# Nanobody variants against a Prevotella pyrophosphokinase

The target was 2-amino-4-hydroxy-6-hydroxymethyldihydropteridine pyrophosphokinase from Prevotella.

Target sequence: MKVIITLGSNQNQEENISKAQKRLREIFGNILFSEPKWTDAIGIVSDKFLNCIGTFETFYPQNVIEHYLKQIETEFGDSHENHKKGLVFIDLDLIKYGNKTIREVIWL

Starting nanobody, numbered sequentially rather than by an antibody scheme: QLQLVESGGGLVQAGGSLRLSCTASGSVSNNGWFRQGPGKEREFVAVITVKSGSTYYVDSVKGRFTISRDNAKNTLYLQMNSLKSEDTAVYYCAANDAYDEDSFYWGKGTRVTVSS

Predicted structure:
Amino acid sequence: MKVIITLGSNQNQEENISKAQKRLREIFGNILFSEPKWTDAIGIVSDKFLNCIGTFETFYPQNVIEHYLKQIETEFGDSHENHKKGLVFIDLDLIKYGNKTIREVIWL
Amino acid sequence: QLQLVESGGGLVQAGGSLRLSCTASGSVSNNGWFRQGPGKEREFVAVITVKSGSTYYVDSVKGRFTISRDNAKNTLYLQMNSLKSEDTAVYYCAANDAYDEDSFYWGKGTRVTVSS
């Protein structure tokens, strides 16, 4: 199953993106990452975001992928309190699963 | 071409245990178990990440099934305890080839029948 994900961070952005890429490879194996791109924050007042797209193939079902993405976000300090402060250490979203679009990408 | 051979299936009474094995002919990056019950679609059971050893289970088997690997034998295991009739299925091993991670391989399956 072909999968597309996005990575985003507005705190320690280069370090957190690099660490997230490593963590994702440990779980999902070989992933092709785009060159990271800087964008202004959308919908919040915060530091700039560094964003990246990951593409890979897996035999994992969608719910297993979503579970691991959420687990990684929690490991990086994702919380309701930090989101209220506009702090996004890492944001991982499932965009496509096979032919199904799960979420629209607005910063591309 | 990567080959996966399952074994350890059989007939067991409810409450009993079985251990399934899956030996791969070459290096793998991810290993998992799926099952197909009578008249049902193939469903996910459990997965283990070879590099980190991270595991994930479908809710219906949590606390009863344990996935593990013996890396020296290149063998995946599924320890199934407290078996229920709804666990009756053909169990399939799945893996990525470590040298061609775009390739996914499936075993022929091993049948598990849980009787009352």

Every structure and binding outcome here was predicted by computation, and none was measured in an experiment.

1. The first mutant carried E101P, in the binder's CDR3 loop. The starting design, our first reference, could not be placed reliably on the target, so E101 had no assignable contacts. The mutant's predicted affinity came out ahead, and it became the reference. P101 rested against target N30 and formed a backbone-to-backbone hydrogen bond with target E57. Proline may have steadied the loop, and removing a negative charge near that glutamate may also have helped.

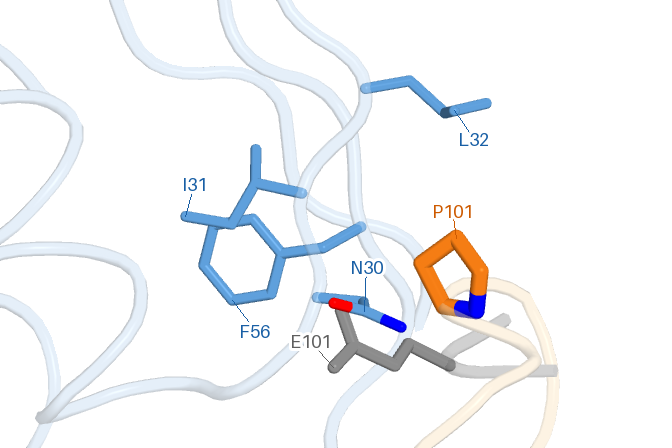
E101P near target N30, I31, L32 and F56, with the old binder laid onto the new pose, the old side chain gray, the new one orange and target residues blue. Dashes in these pictures mark polar contacts in a single prediction; only those that persist from model to model count as bonds in the text.

2. Next came F104Q, changing a binder ring that lay against target E57, T58 and F59. This mutant was expected to bind far less tightly than the reference, so F104 stayed. No dependable binding pose emerged. A flexible, polar glutamine probably could not replace the broad face of an aromatic ring.

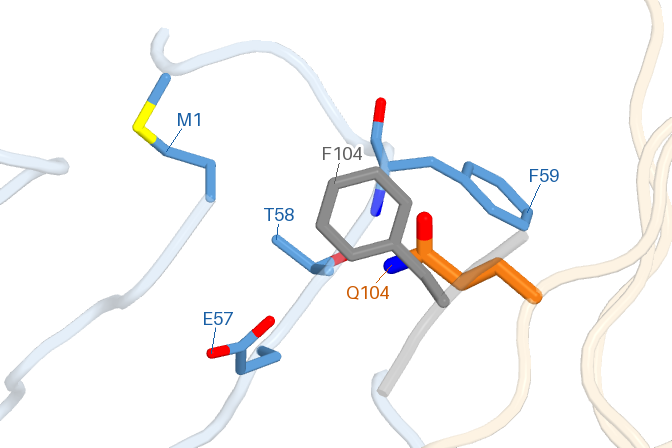
F104Q beside target M1, E57, T58 and F59.

3. F104Y changed that same ring on target E57, T58 and F59. Engineered into the reference, it tightened predicted binding and was carried forward. Y104 kept those contacts, reached target M1 and hydrogen-bonded to its backbone. The likely advantage was that tyrosine preserved the packing while adding a hydroxyl where a partner was available.

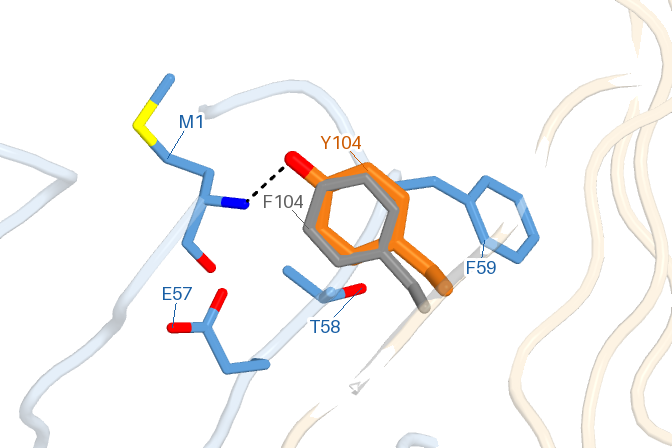
F104Y beside target M1, E57, T58 and F59.

4. Y104T replaced the tyrosine that bonded to the target's M1 backbone and covered M1, E57, T58 and F59. The computed binding outcome against the reference was a loss, and Y104 stayed. T104 touched only target F59, and binder N96 lost its hydrogen bond to the target's E57 backbone. Threonine seemed too short to span this patch.

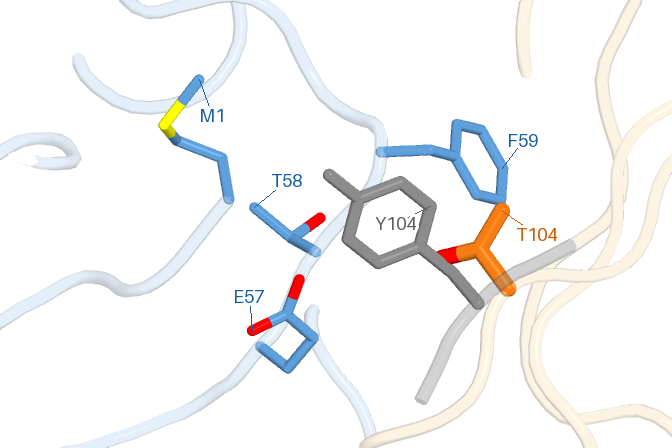
Y104T beside target M1, E57, T58 and F59.

5. D102S changed a binder aspartate that only grazed target E57. Set against the reference, its modelled affinity came out about even, and D102 was retained. Serine made the same marginal contact. Apparently neither short side chain contributed much, and removing the negative charge was not enough to matter.

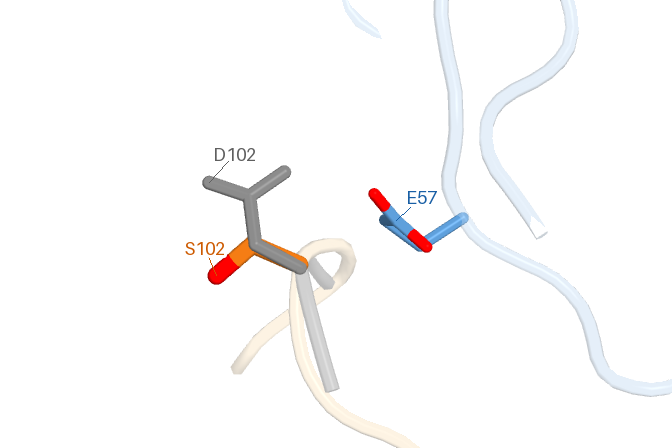
D102S near target E57.

6. N30H took us to CDR1, where the binder's own N30 hydrogen-bonded to the target's F28 backbone and to Y60, while nestling against F59 and Y60. The mutant was predicted to bind much more weakly than the reference and was set aside. It could not be positioned with confidence. A histidine ring, although polar, probably could not reproduce the small amide's hydrogen-bond geometry.

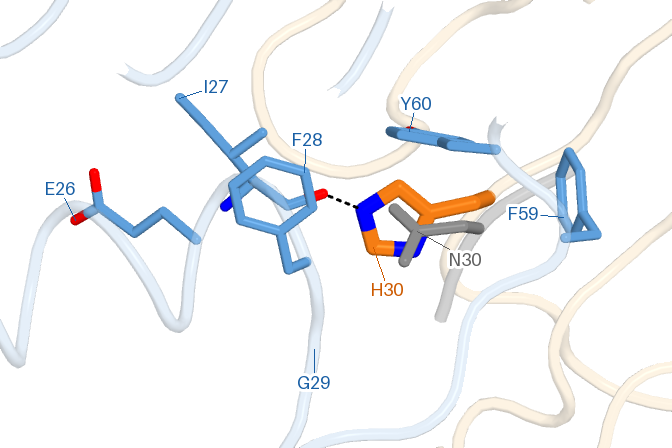
Binder N30H among target E26, I27, F28, G29, F59 and Y60.

7. N30W replaced the same binder asparagine, with its contacts to target F28, F59 and Y60. Built into the reference, the change sharply loosened predicted binding, so the asparagine remained. Again there was no trustworthy pose. Together with histidine, this suggested a snug polar site with little room for a ring, despite the aromatic neighbors.

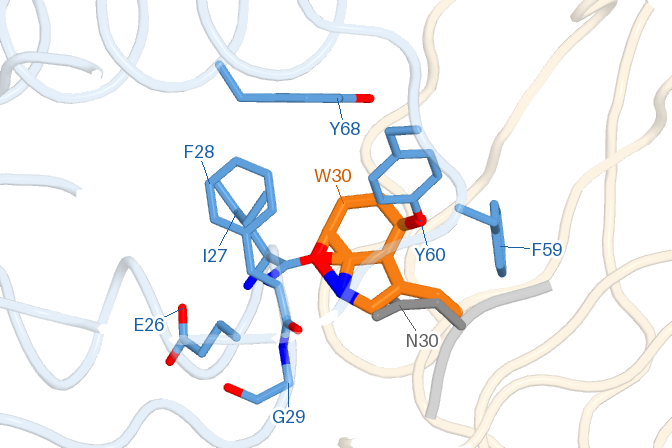
Binder N30W among target E26, I27, F28, G29, F59, Y60 and Y68.

8. P101T changed the binder proline, which in the current reference simply leaned on target N30. The predicted outcome was a wash, and the reference kept P101. Threonine touched the same target residue, so another compact side chain appeared adequate in this setting.

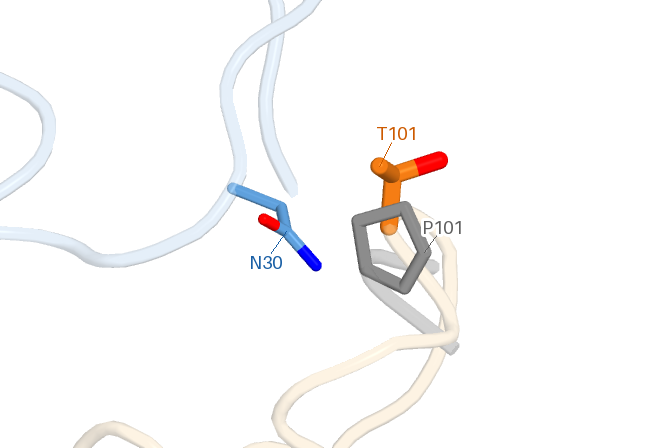
P101T beside target N30.

9. A94K changed a small binder residue at the base of CDR3 that sat against target F59. Its computed affinity came out far behind the reference, and A94 stayed. The mutant had no reliable pose. Lysine presumably forced length and charge into a tight, nonpolar space.

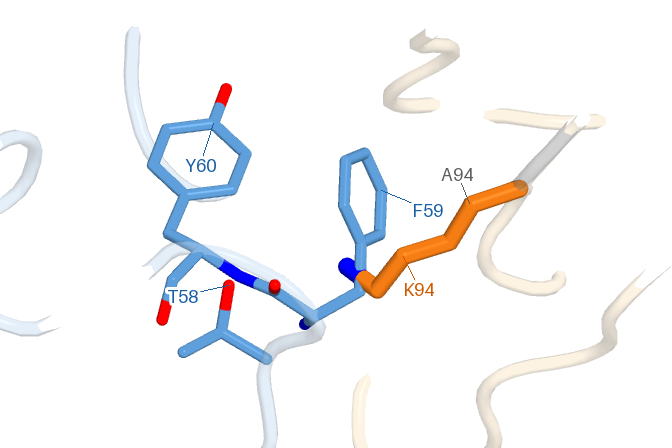
A94K laid onto the earlier design's pose, near target T58, F59 and Y60.

10. A94M put methionine in place of that alanine on target F59. This mutant was expected to hold the target far less tightly than the reference and was not kept. Its placement was also uncertain. Because methionine is uncharged and hydrophobic, size was the simplest explanation for both results at this position.

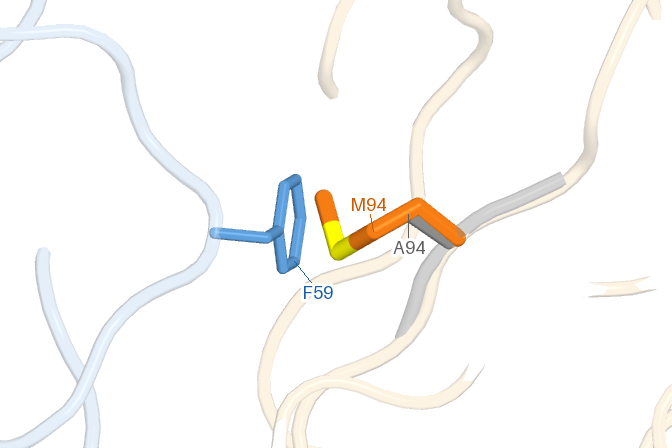
A94M laid onto the earlier design's pose, near target F59.

11. S103I changed a binder serine that just brushed target E57. Introduced into the reference, it roughly preserved predicted binding, and S103 was retained. Isoleucine scarcely reached E57 either. Elsewhere, binder Y99 gained a backbone hydrogen bond to target N30 and binder P101 met target I31, while binder K51 lost its packing against target E26. Those shifts may have offset one another, with position 103 itself contributing little.

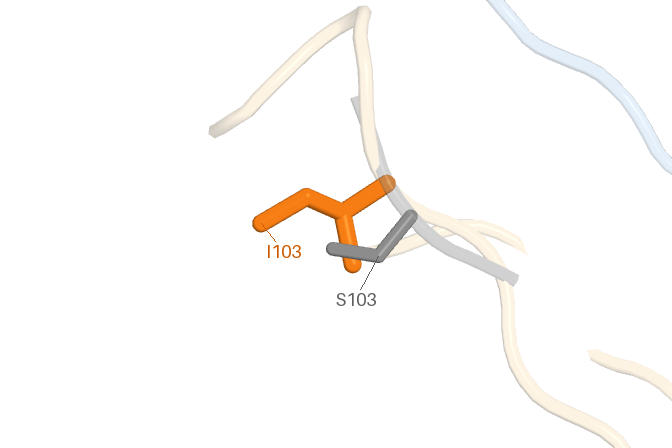
S103I, with no target residue close enough to be drawn.

12. S29T changed a binder serine at the edge of contact with target G29. Compared with the reference, the modelled binding outcome was about a draw, so S29 stayed. Threonine did settle against G29, but an extra methyl group beside a glycine probably buried too little surface to count.

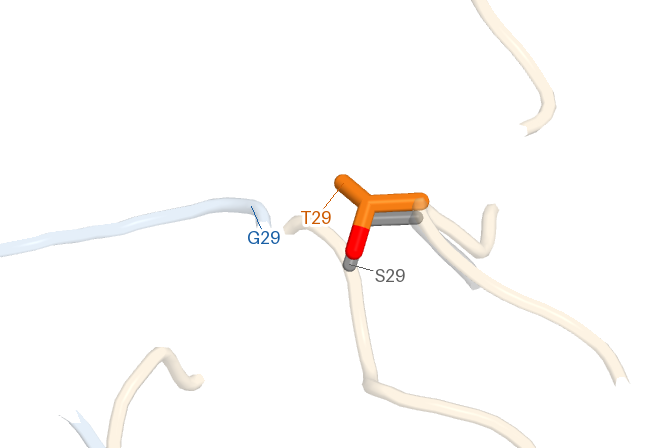
S29T beside target G29.

13. D102F returned to the binder aspartate that skimmed target E57. The mutant's predicted affinity came out far ahead, and it became the reference. F102 lay across target L32, T55, F56 and E57. Binder N96 traded its bond to the target's E57 backbone for hydrogen bonds to T58 and the F59 backbone, and also packed against T58. Binder N30 gave up its contact with target F59 and its hydrogen bond to Y60. Since serine had removed the charge without benefit, the gain likely came from the large ring covering previously unused surface.

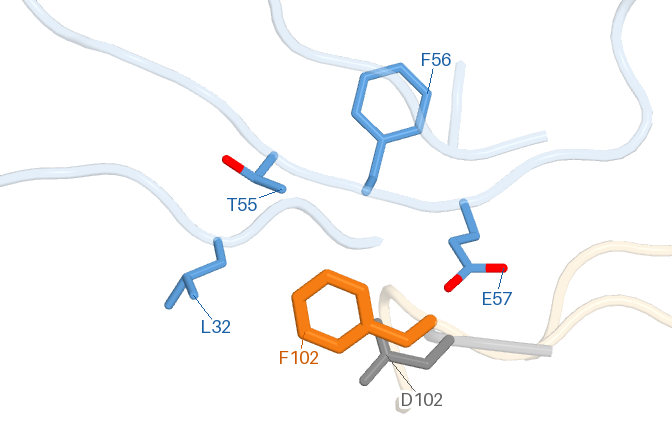
D102F beside target L32, T55, F56 and E57.

14. P101T was then tried with F102 present. In this reference, P101 touched target N30 and I31 and shared a backbone hydrogen bond with target E57. The mutant was predicted to bind less tightly, and proline stayed. T101 kept only the N30 contact. Binder N96 shifted from target T58 back to the E57 backbone, and binder K51 lost its packing on target E26, although binder N30 and Y104 regained contacts. Threonine had been tolerated earlier, so proline's rigidity may have mattered more once the loop had to position F102.

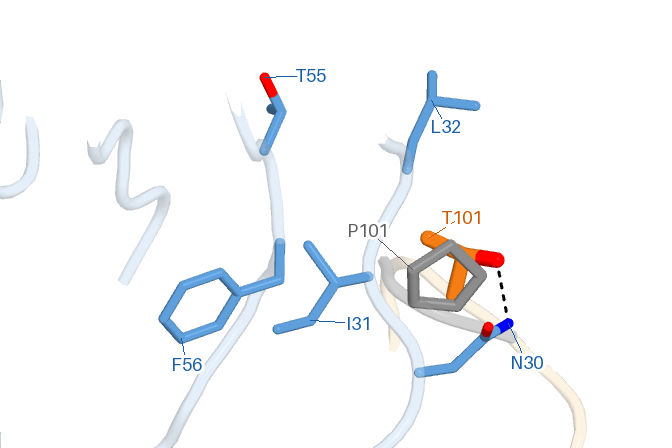
P101T near target N30, I31, L32, T55 and F56.

15. P101K replaced the same proline, with its contacts to target N30, I31 and E57. Placed in the reference, the change greatly weakened computed binding and was dropped. K101 touched only target N30. Binder N96 exchanged its bonds to target T58 and F59 for the earlier one to E57, while binder N30 recovered its contacts with target F59 and Y60. These shifts resembled those with threonine and did not readily explain the larger loss. Considering the original glutamate too, long, charged side chains seemed poorly suited here.

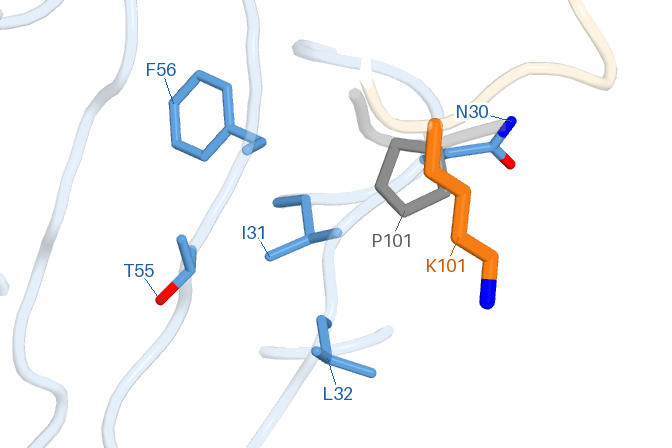
P101K near target N30, I31, L32, T55 and F56.

16. Y56R changed a binder tyrosine that rested on V64, H67 and Y68 of a target helix. The predicted binding outcome against the reference was a heavy loss, and Y56 stayed. No convincing pose was found. A flexible, charged arginine was probably a poor substitute for a flat ring on this largely hydrophobic and aromatic surface.

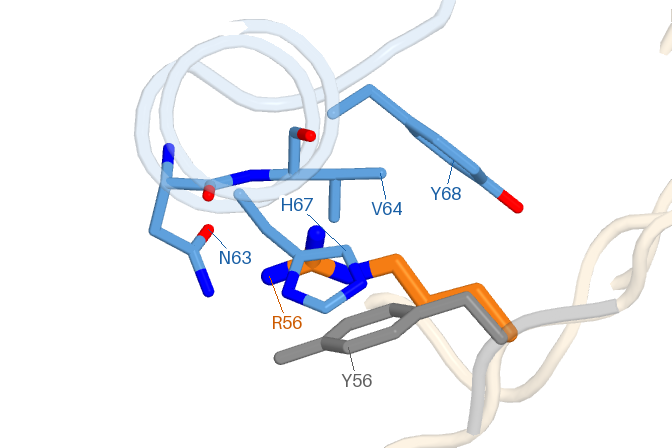
Y56R laid onto the earlier design's pose, near target N63, V64, H67 and Y68.

The best design overall carried E101P, D102F and F104Y. It had a confidently modelled interface and was predicted to bind far better than the start.

Final sequence: QLQLVESGGGLVQAGGSLRLSCTASGSVSNNGWFRQGPGKEREFVAVITVKSGSTYYVDSVKGRFTISRDNAKNTLYLQMNSLKSEDTAVYYCAANDAYDPFSYYWGKGTRVTVSS

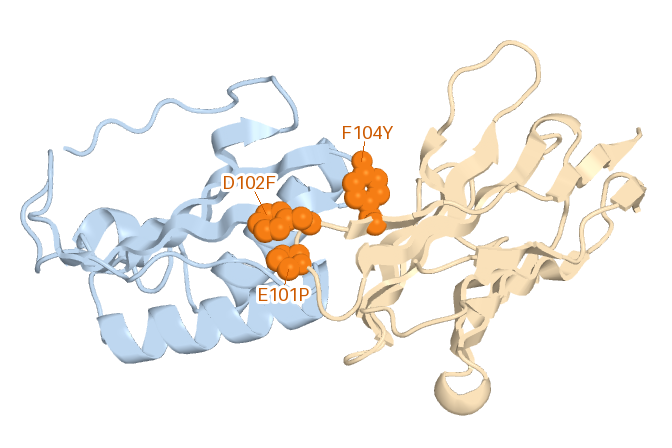
The whole final complex, with the target pale blue, the binder pale orange and the side chains that differ from the start as orange spheres.

So what did this target want from a binder? The predictions favored aromatic rings along the target strand from T55 to T58: phenylalanine at binder position 102, reaching toward target L32, and tyrosine at 104, bonding to the target's M1 backbone. They favored proline at 101, especially alongside F102. Target F59 was surrounded by binder F34, V47, A94, N96, Y104 and W106, of which only A94 and Y104 were varied. The preferred binder kept a small alanine at 94, a compact hydrogen-bonding asparagine at 30, and a tyrosine at 56 against the target helix.

The changes tried at binder positions 29 and 103 made little predicted difference. What the predictions argued against was added bulk at 30 or 94, a long, charged side chain at 101, and giving up the ring at 56, 102 or 104.